# Tuning an antibody against a YqcC-like protein

The target was a YqcC-like domain-containing protein from Halomonadaceae.

Target sequence: MNQRTRLSDALTRLEAAMRAADIWGQPTPSPQAFASLEPFALDSMEMAQWLRFVFVARLRTMLASAQPLPQGSSVAAAAEVYLPQMSMGARLPVIEVLREIDLILNDEDGTPALH

Starting antibody Fv, with its heavy chain (HC) and light chain (LC) each numbered sequentially: VH: QVQLQQSDAELVKPGASVKISCKASGYTFTAFNMHWVKQKPEQGLEWIGYINPYYDLTKYNEKFKGKATLTADKSSSTAYMQLNSLTSEDSAVYFCKMQRFDYWGQGTTLTVSS VL: DIVMTQSQKFMSTSLGNRVSVTCKASQNIYGYLAWFQQKPGQSPKTLIYSASYRASGVPDRFTGSGSGTDFTLTINNVQSEDLAEYFCQQHYLLPWTFGGGTKLEIK

Folding the sequences together gives this model.
Amino acid sequence: MNQRTRLSDALTRLEAAMRAADIWGQPTPSPQAFASLEPFALDSMEMAQWLRFVFVARLRTMLASAQPLPQGSSVAAAAEVYLPQMSMGARLPVIEVLREIDLILNDEDGTPALH
Amino acid sequence: QVQLQQSDAELVKPGASVKISCKASGYTFTAFNMHWVKQKPEQGLEWIGYINPYYDLTKYNEKFKGKATLTADKSSSTAYMQLNSLTSEDSAVYFCKMQRFDYWGQGTTLTVSS
Amino acid sequence: DIVMTQSQKFMSTSLGNRVSVTCKASQNIYGYLAWFQQKPGQSPKTLIYSASYRASGVPDRFTGSGSGTDFTLTINNVQSEDLAEYFCQQHYLLPWTFGGGTKLEIK
Repeated sequence: MNQRTRLSDALTRLEAAMRAADIWGQPTPSPQAFASLEPFALDSMEMAQWLRFVFVARLRTMLASAQPLPQGSSVAAAAEVYLPQMSMGARLPVIEVLREIDLILNDEDGTPALH
Repeated sequence: QVQLQQSDAELVKPGASVKISCKASGYTFTAFNMHWVKQKPEQGLEWIGYINPYYDLTKYNEKFKGKATLTADKSSSTAYMQLNSLTSEDSAVYFCKMQRFDYWGQGTTLTVSS
Repeated sequence: DIVMTQSQKFMSTSLGNRVSVTCKASQNIYGYLAWFQQKPGQSPKTLIYSASYRASGVPDRFTGSGSGTDFTLTINNVQSEDLAEYFCQQHYLLPWTFGGGTKLEIK
């Protein structure tokens, strides 16, 4: 499977894992929050909001428009620090899919990572 | 405040090895790739590679494969670059740079002299 | 590798003037271009990323423009502290590659 197909499948599983962890249902961030220059926009939105409305949304837009995919970073590492406290059974599936996505984006040539 | 503090200047002989450090503070070290850049006055800037400290993954510019080895120590939030089999062509200023934001180390000057 | 070309190695201007530094990519890099300022003895400082976005703390007199292969850094109302070398860098594909630099002198 190519990088784009692997990423599309992984994003579907990330959404499913976030729904199972009851963290997908997030309020839409304010327009001002999307202008944050801080890593993961942590000065202006929650990590789960960033994952849904910035990370997943942007990657799906790039996949739909055939734009170059961004070079990966360690979103899973950030999620380990900034996701709200929850049971291991709920948390680990989200982190595992994020690790998969990180590796998909780091295995191929690409643009610099999303901010 | 994000800071990248590099080790001191080095004067070494041809054929030796050197290990340059880059200590990070003020952010989650494992969340971002750490890049390394070489600068020579007449040849400009060259990208050497990066390390992902969370996965211990590295990617190298083909020109520097075999010359540079990138490592990271998560417990001290420190990235390292080892340069092997040094020649005068390796004399340069070397920078570490955090991937997603405007943070550069102060640079480490390496002089390779016989 | 993507070759980045800055055709002007040196530029000279006076305080208050407007200058433009150009950069050309050997292939389409869309908008994935950064501009750096480097003063003697210092590390580079990012001025512009993604062609037109100013980095935090960069004065409004620095603007970036262009897409595809042709890019411009414009410095309005040049100040004495703008004495520096300016580099472009593509961040579209690895390996990252840099332009040869443009040294700005202020008379």

All structures here were computed, and the effects on binding are predictions that no experiment has tested.

## The heavy-chain loops and CDR-L3

The first mutant was HC Q99E, and its predicted effect was positive. The glutamine, in CDR-H3, had rested against target A113, whereas the glutamate only grazed it. The swap added a negative charge with little change in size, but the contacts did not reveal why that helped. This mutant became the current lead.

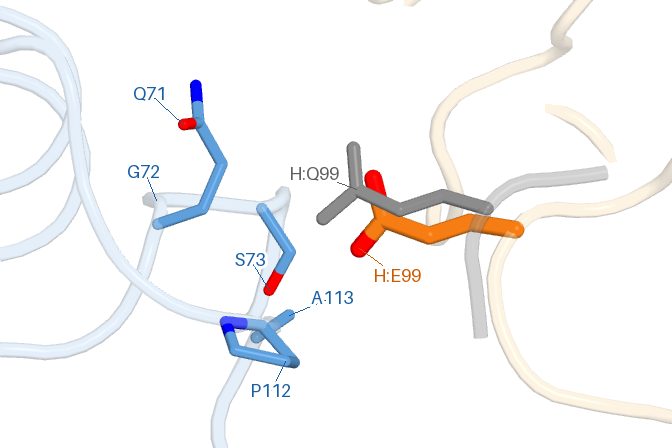
HC Q99E, with the old side chain in gray, the new one in orange, and target residues including Q71, P112 and A113 in blue. In every panel, a dashed line is a polar contact in that particular model; the discussion ignores those that don't recur across predictions.

With HC A31V + HC D102A + LC L94N, the modelled interface improved. In CDR-H1, the alanine had touched target F40 and shared a backbone hydrogen bond with target S74. Valine lacked that bond but reached target F40, A77 and A78, plausibly filling this nonpolar patch better.

HC position 102 had no stable contact before or after, LC N94 gave up the leucine's marginal ones, and HC Y55 lost its packing against target S74. The valine was not tested alone, so the credit belonged to the set, and all three swaps were carried forward.

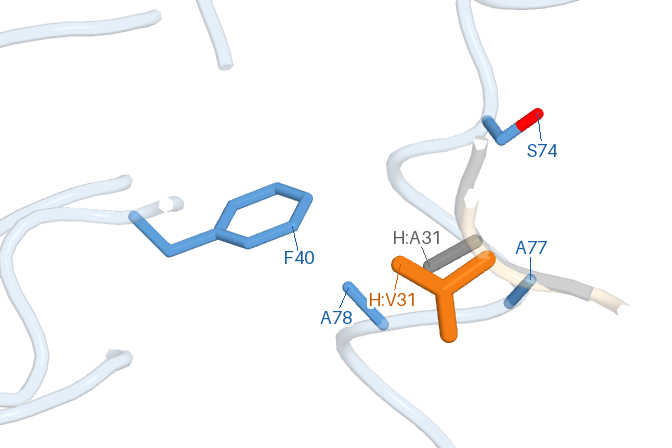
HC A31V beside target F40, S74, A77 and A78.

HC K59T, in CDR-H2, had a strongly negative predicted effect. The lysine had donated a hydrogen bond to the backbone of target N106, while threonine merely brushed target Q71. It was probably too short to reach that backbone, and it offered no positive charge to the acidic stretch that follows in the target. The lysine stayed.

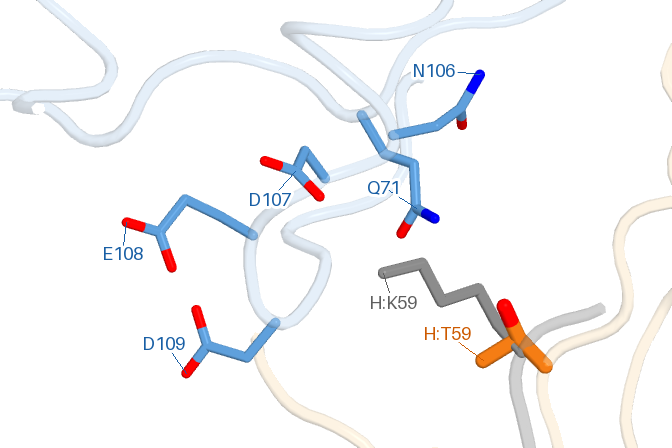
HC K59T with target Q71, N106, D107, E108 and D109.

Next came LC H91Q in CDR-L3, and the modelled interface improved. Histidine had only skimmed target P112, but glutamine settled against it, and LC W96 gained contact with the same proline. A flexible side chain in place of a rigid ring may have let the proline nestle closer to the loop. The swap joined the current lead.

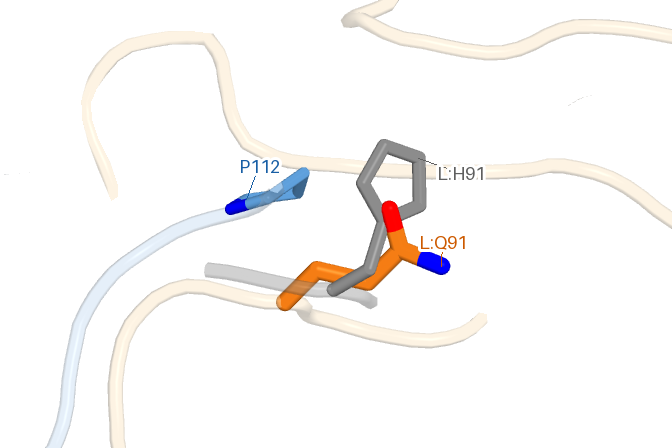
LC H91Q next to target P112.

## CDR-H2, CDR-H3 and the light-chain flank

Under HC Y54L + HC Y55M + LC R54V, the modelled interface deteriorated sharply. HC Y54 had lain across target S74, A76, A77 and E80, with hydrogen bonds to E80 and R99. HC Y55 had covered target R99, D102 and L103 and bonded to D102. LC R54 had scarcely reached target L37.

The mutant could not be placed reliably on the target, so its contacts were unknown. Leucine and methionine have neither a ring nor a hydroxyl, which made the lost tyrosines the likeliest cause. None of the swaps was kept.

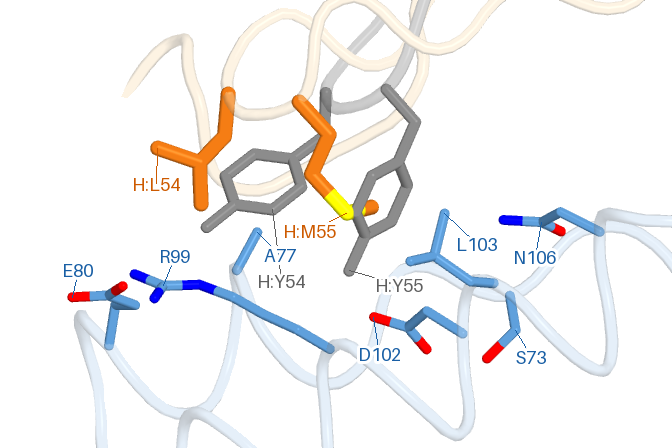
HC Y54L + HC Y55M among target residues including A77, E80, R99, D102 and L103.

The predicted effect of HC Y54I + HC E99T + HC R100L was strongly negative, again with no dependable model of the complex. Besides removing HC Y54, this mutant replaced an arginine that had hydrogen-bonded to the backbone of target L37 and H115 and leaned on P39 and H115. HC E99 had made only glancing contacts. The damage could have come from either loop, and the current lead stood.

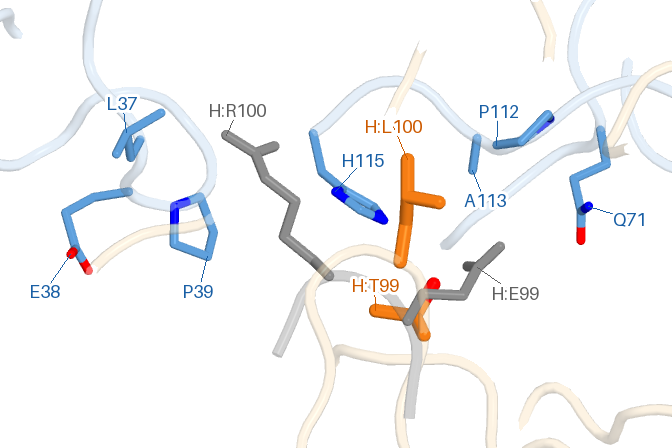
HC E99T + HC R100L laid onto the earlier design's pose, with target L37, E38, P39, P112 and H115.

HC L57G + HC R100Y + LC N94P made the modelled interface deteriorate severely. In the current lead, HC L57 had met target N106, HC R100 had held the backbone of target L37 and H115, and LC N94 had lightly touched target D109. No trustworthy pose emerged for the mutant, which was dropped. Glycine loosens a backbone and proline restricts it, so altered loop shapes may have mattered alongside the lost contacts.

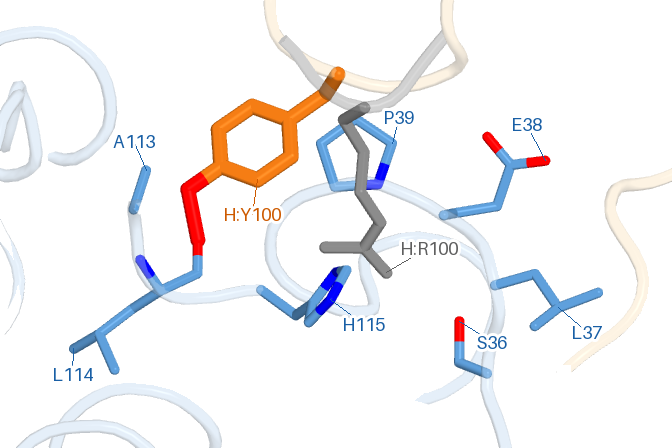
HC R100Y with target residues including L37, E38, P39 and H115.

## Around target E38, P39 and P112

For LC Y49T + LC S56R, the predicted effect was positive. The framework swap at LC position 49 gave up only a faint contact with target L37. In CDR-L2, the serine had hardly reached target E38, whereas arginine lay against it and formed a salt bridge. A long, positive side chain meeting an acidic one was the natural explanation, although the swaps were not tested separately. Both entered the current lead.

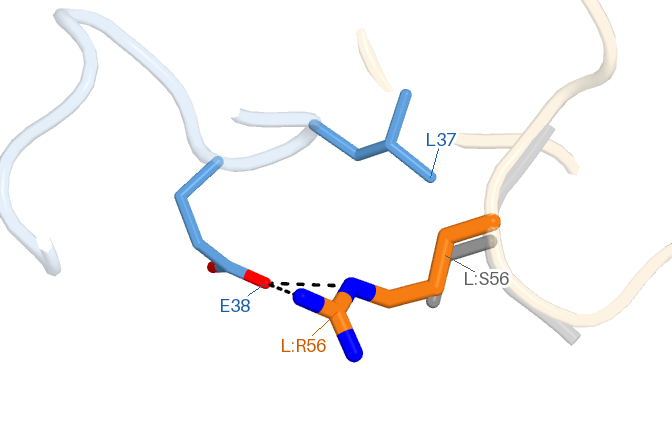
LC S56R beside target L37 and E38.

HC R100F left the modelled interface about as good as before. Phenylalanine could not make the arginine's hydrogen bonds to the backbone of target L37 and E38, but it preserved the contacts with P39 and H115 and also lay against E38. Packing by the ring apparently made up for the missing bonds. With no clear gain, the current lead kept its arginine.

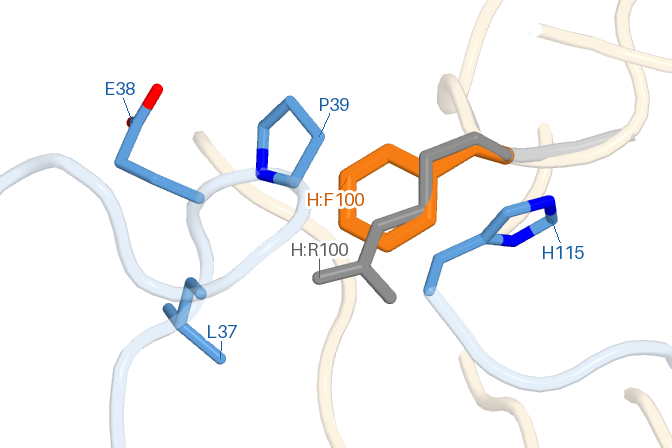
HC R100F with target L37, E38, P39 and H115.

In CDR-L1, LC Y32R had a negative predicted effect. The tyrosine had hydrogen-bonded to target Q67 and covered T111 and P112. Arginine kept only P112 of these and found a new bond to the backbone of target P68. Elsewhere, HC E99 lost a hydrogen bond to target H115, and HC R100 lost its bonds to the target backbone. A flat ring seemed to suit this surface better than a flexible, charged chain, and the tyrosine was retained.

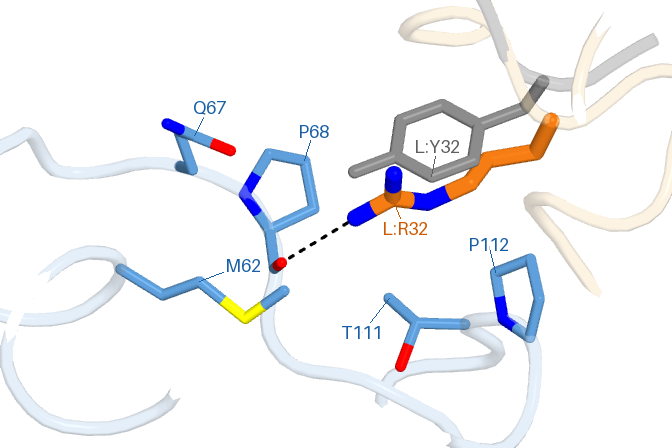
LC Y32R with target M62, Q67, P68, T111 and P112.

## The target helices and their neighbouring loops

The modelled interface deteriorated with HC F32V + HC Y54F + HC F101Y. HC F32 had spanned target P39, F40 and H115, while the smaller valine reached only P39. HC F54 preserved the tyrosine's packing but, lacking a hydroxyl, lost the bonds to target E80 and R99. HC Y101 sat on target P39 just as phenylalanine had.

Other contacts shifted too: HC T28 and HC Y50 gained hydrogen bonds, while HC N52, HC K59 and HC E99 lost some. Both the missing ring and the missing hydroxyl were plausible causes, and the mutant was set aside.

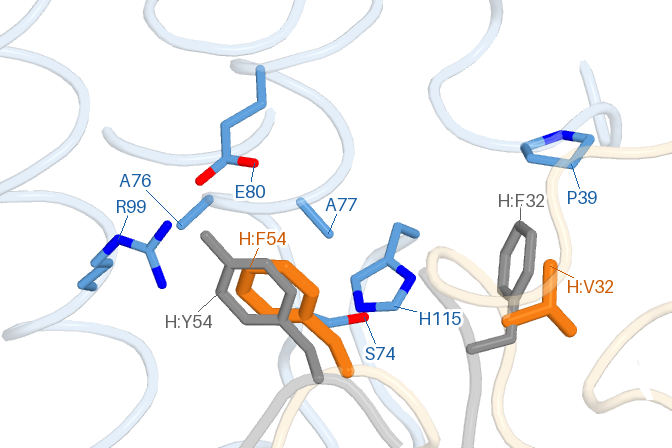
HC F32V + HC Y54F with target residues including P39, A77, E80, R99 and H115.

HC L57W produced a negative predicted effect. Leucine had touched only target N106, and tryptophan extended that footprint to G72, D102 and L103. However, HC Y55 lost contact with target L103, and HC N52 lost its bond to the backbone of target S73. The bulky ring probably won its contacts at its neighbours' expense, so touching more of the target brought no benefit. It was not adopted.

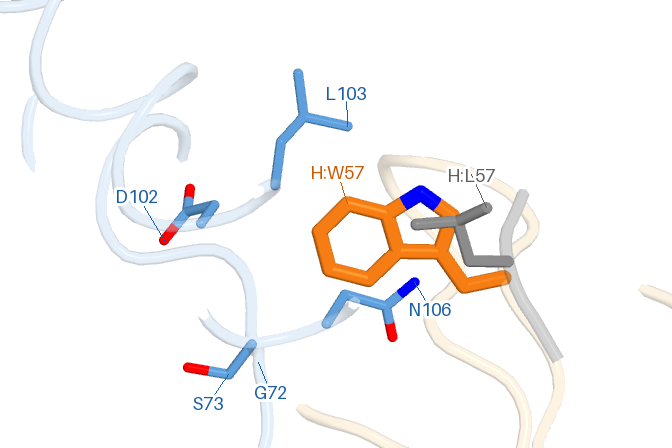
HC L57W with target G72, S73, D102, L103 and N106.

With HC Y55F, the modelled interface deteriorated greatly. The ring still lay on target R99, D102 and L103, but the hydrogen bond to D102 was gone. Farther away, HC F32 lost its packing on target H115 and some CDR-H3 hydrogen bonds disappeared, while HC Y54 and LC Y30 gained contacts.

Because this swap removed only a hydroxyl, it was a particularly clean test. It suggested that the bond to the target's carboxylate helped to seat the whole antibody. The tyrosine remained in the current lead.

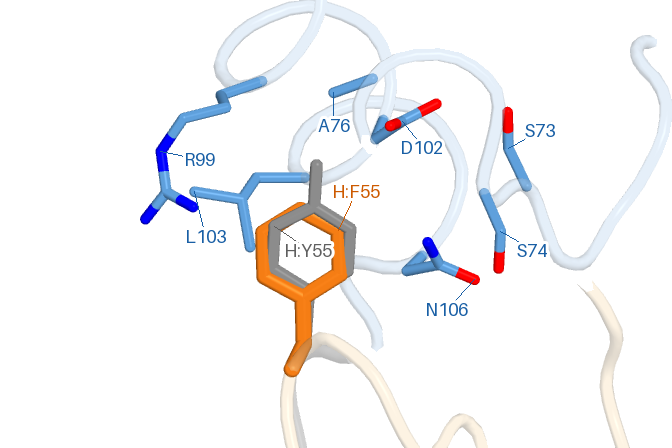
HC Y55F among target residues including S74, R99, D102 and L103.

For HC V31N + HC R100Y, the predicted effect was strongly negative, and the mutant had no reliable placement. Asparagine put a polar amide where valine had met the nonpolar target residues F40, A77 and A78. Tyrosine replaced the arginine that had bonded to the backbone of target L37 and E38. The earlier tolerance of HC R100F cast suspicion on the asparagine, but HC R100Y had now appeared in two poor mutants and could not be cleared. Neither swap was kept.

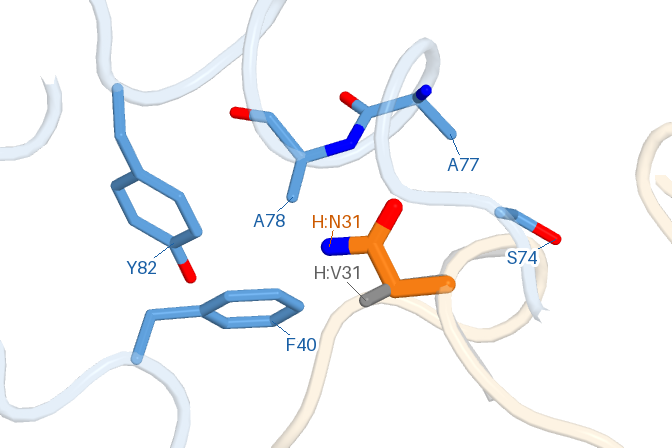
HC V31N laid onto the earlier design's pose, with target F40, S74, A77, A78 and Y82.

HC Y54L + LC Q91D + LC Y92L caused a steep deterioration of the modelled interface, leaving the pose uncertain. Leucine could not reproduce the bonds from HC Y54 to target E80 and R99. In CDR-L3, a short, charged aspartate replaced the glutamine on target P112, and the ring resting on target P68 was removed. Any of these could have contributed, and the current lead was unchanged.

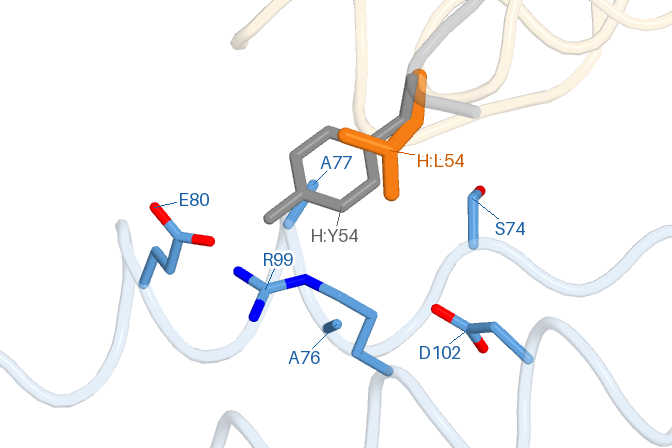
HC Y54L with target S74, A76, A77, E80, R99 and D102.

The predicted effect of HC N52I + HC L57S + LC Y30H was positive. Isoleucine exchanged the asparagine's hydrogen bonds with target S73 and S74 for packing against G72. HC S57 and LC H30 made no lasting contacts, releasing target N106 and Q67 respectively.

Nearby, HC Y50 gained packing and a hydrogen bond at target G72. A backbone bond to target S74 passed from HC T30 to HC V31, and HC Y54 lost contact with that serine. Glycine leaves its backbone exposed, so a closer fit around target G72 may have outweighed the losses, though no single swap could be credited. All three were carried forward.

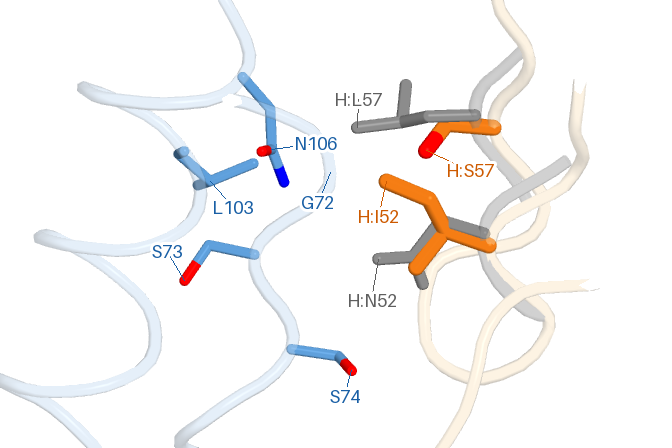
HC N52I + HC L57S with target G72, S73, S74, L103 and N106.

With HC Y54L + LC Y32L, the modelled interface deteriorated drastically, and no convincing pose remained. HC Y54 had covered target A76, A77 and E80 while bonding to E80 and R99, and LC Y32 had rested on target T111 and P112. Leucine's hydrophobic bulk was apparently no substitute for tyrosine at one or both sites. The mutant was discarded.

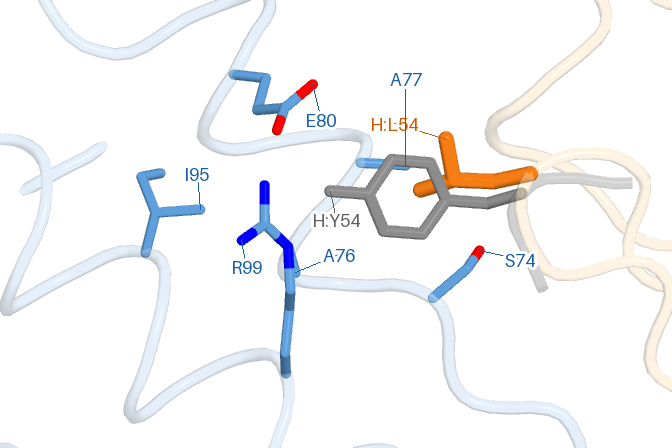
HC Y54L laid onto the earlier design's pose, with target residues including A76, A77, E80 and R99.

## The interface as a whole

The best design carried HC A31V + HC N52I + HC L57S + HC Q99E + HC D102A and LC Y30H + LC Y49T + LC S56R + LC H91Q + LC L94N. Its interface was modelled with confidence and had improved greatly over the start.

Its sequences: VH: QVQLQQSDAELVKPGASVKISCKASGYTFTVFNMHWVKQKPEQGLEWIGYIIPYYDSTKYNEKFKGKATLTADKSSSTAYMQLNSLTSEDSAVYFCKMERFAYWGQGTTLTVSS VL: DIVMTQSQKFMSTSLGNRVSVTCKASQNIHGYLAWFQQKPGQSPKTLITSASYRARGVPDRFTGSGSGTDFTLTINNVQSEDLAEYFCQQQYLNPWTFGGGTKLEIK

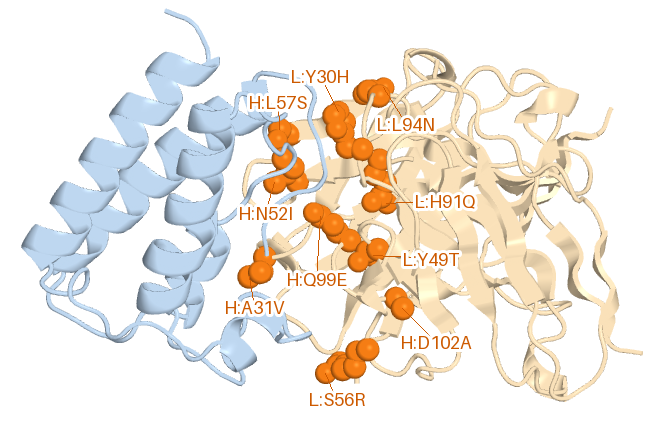
The final complex, with the target in pale blue, the antibody in pale orange, and side chains that differ from the start as orange spheres.

Above all, the predictions favored tyrosines at HC 54 and HC 55, with their rings on the target's helices and their hydroxyls bonded to target E80, R99 and D102. The evidence was direct for HC Y55. For HC Y54 it was circumstantial: every mutant lacking it fared worse, but each carried other swaps.

Long, positive side chains appeared to suit the target's acidic loops. In the best design, HC K59 formed a salt bridge with target D109, and LC R56 formed one with target E38. Glutamate was preferred to glutamine at HC 99, where it ended up bonded to target H115. HC 100 accepted either arginine or phenylalanine against target P39 and H115.

Elsewhere, the models favored close packing by uncharged side chains. Nonpolar HC V31 and HC F32 met target F40, HC Y50 and HC I52 lay over target G72, and LC Y32, LC Q91 and LC W96 gathered around target P112.

The predictions argued against shortening HC K59 to threonine, putting tryptophan at HC 57, or trading LC Y32 for arginine. Most consistently, they argued against replacing the two tyrosines on the target's helices with side chains that could pack but could not make their hydrogen bonds.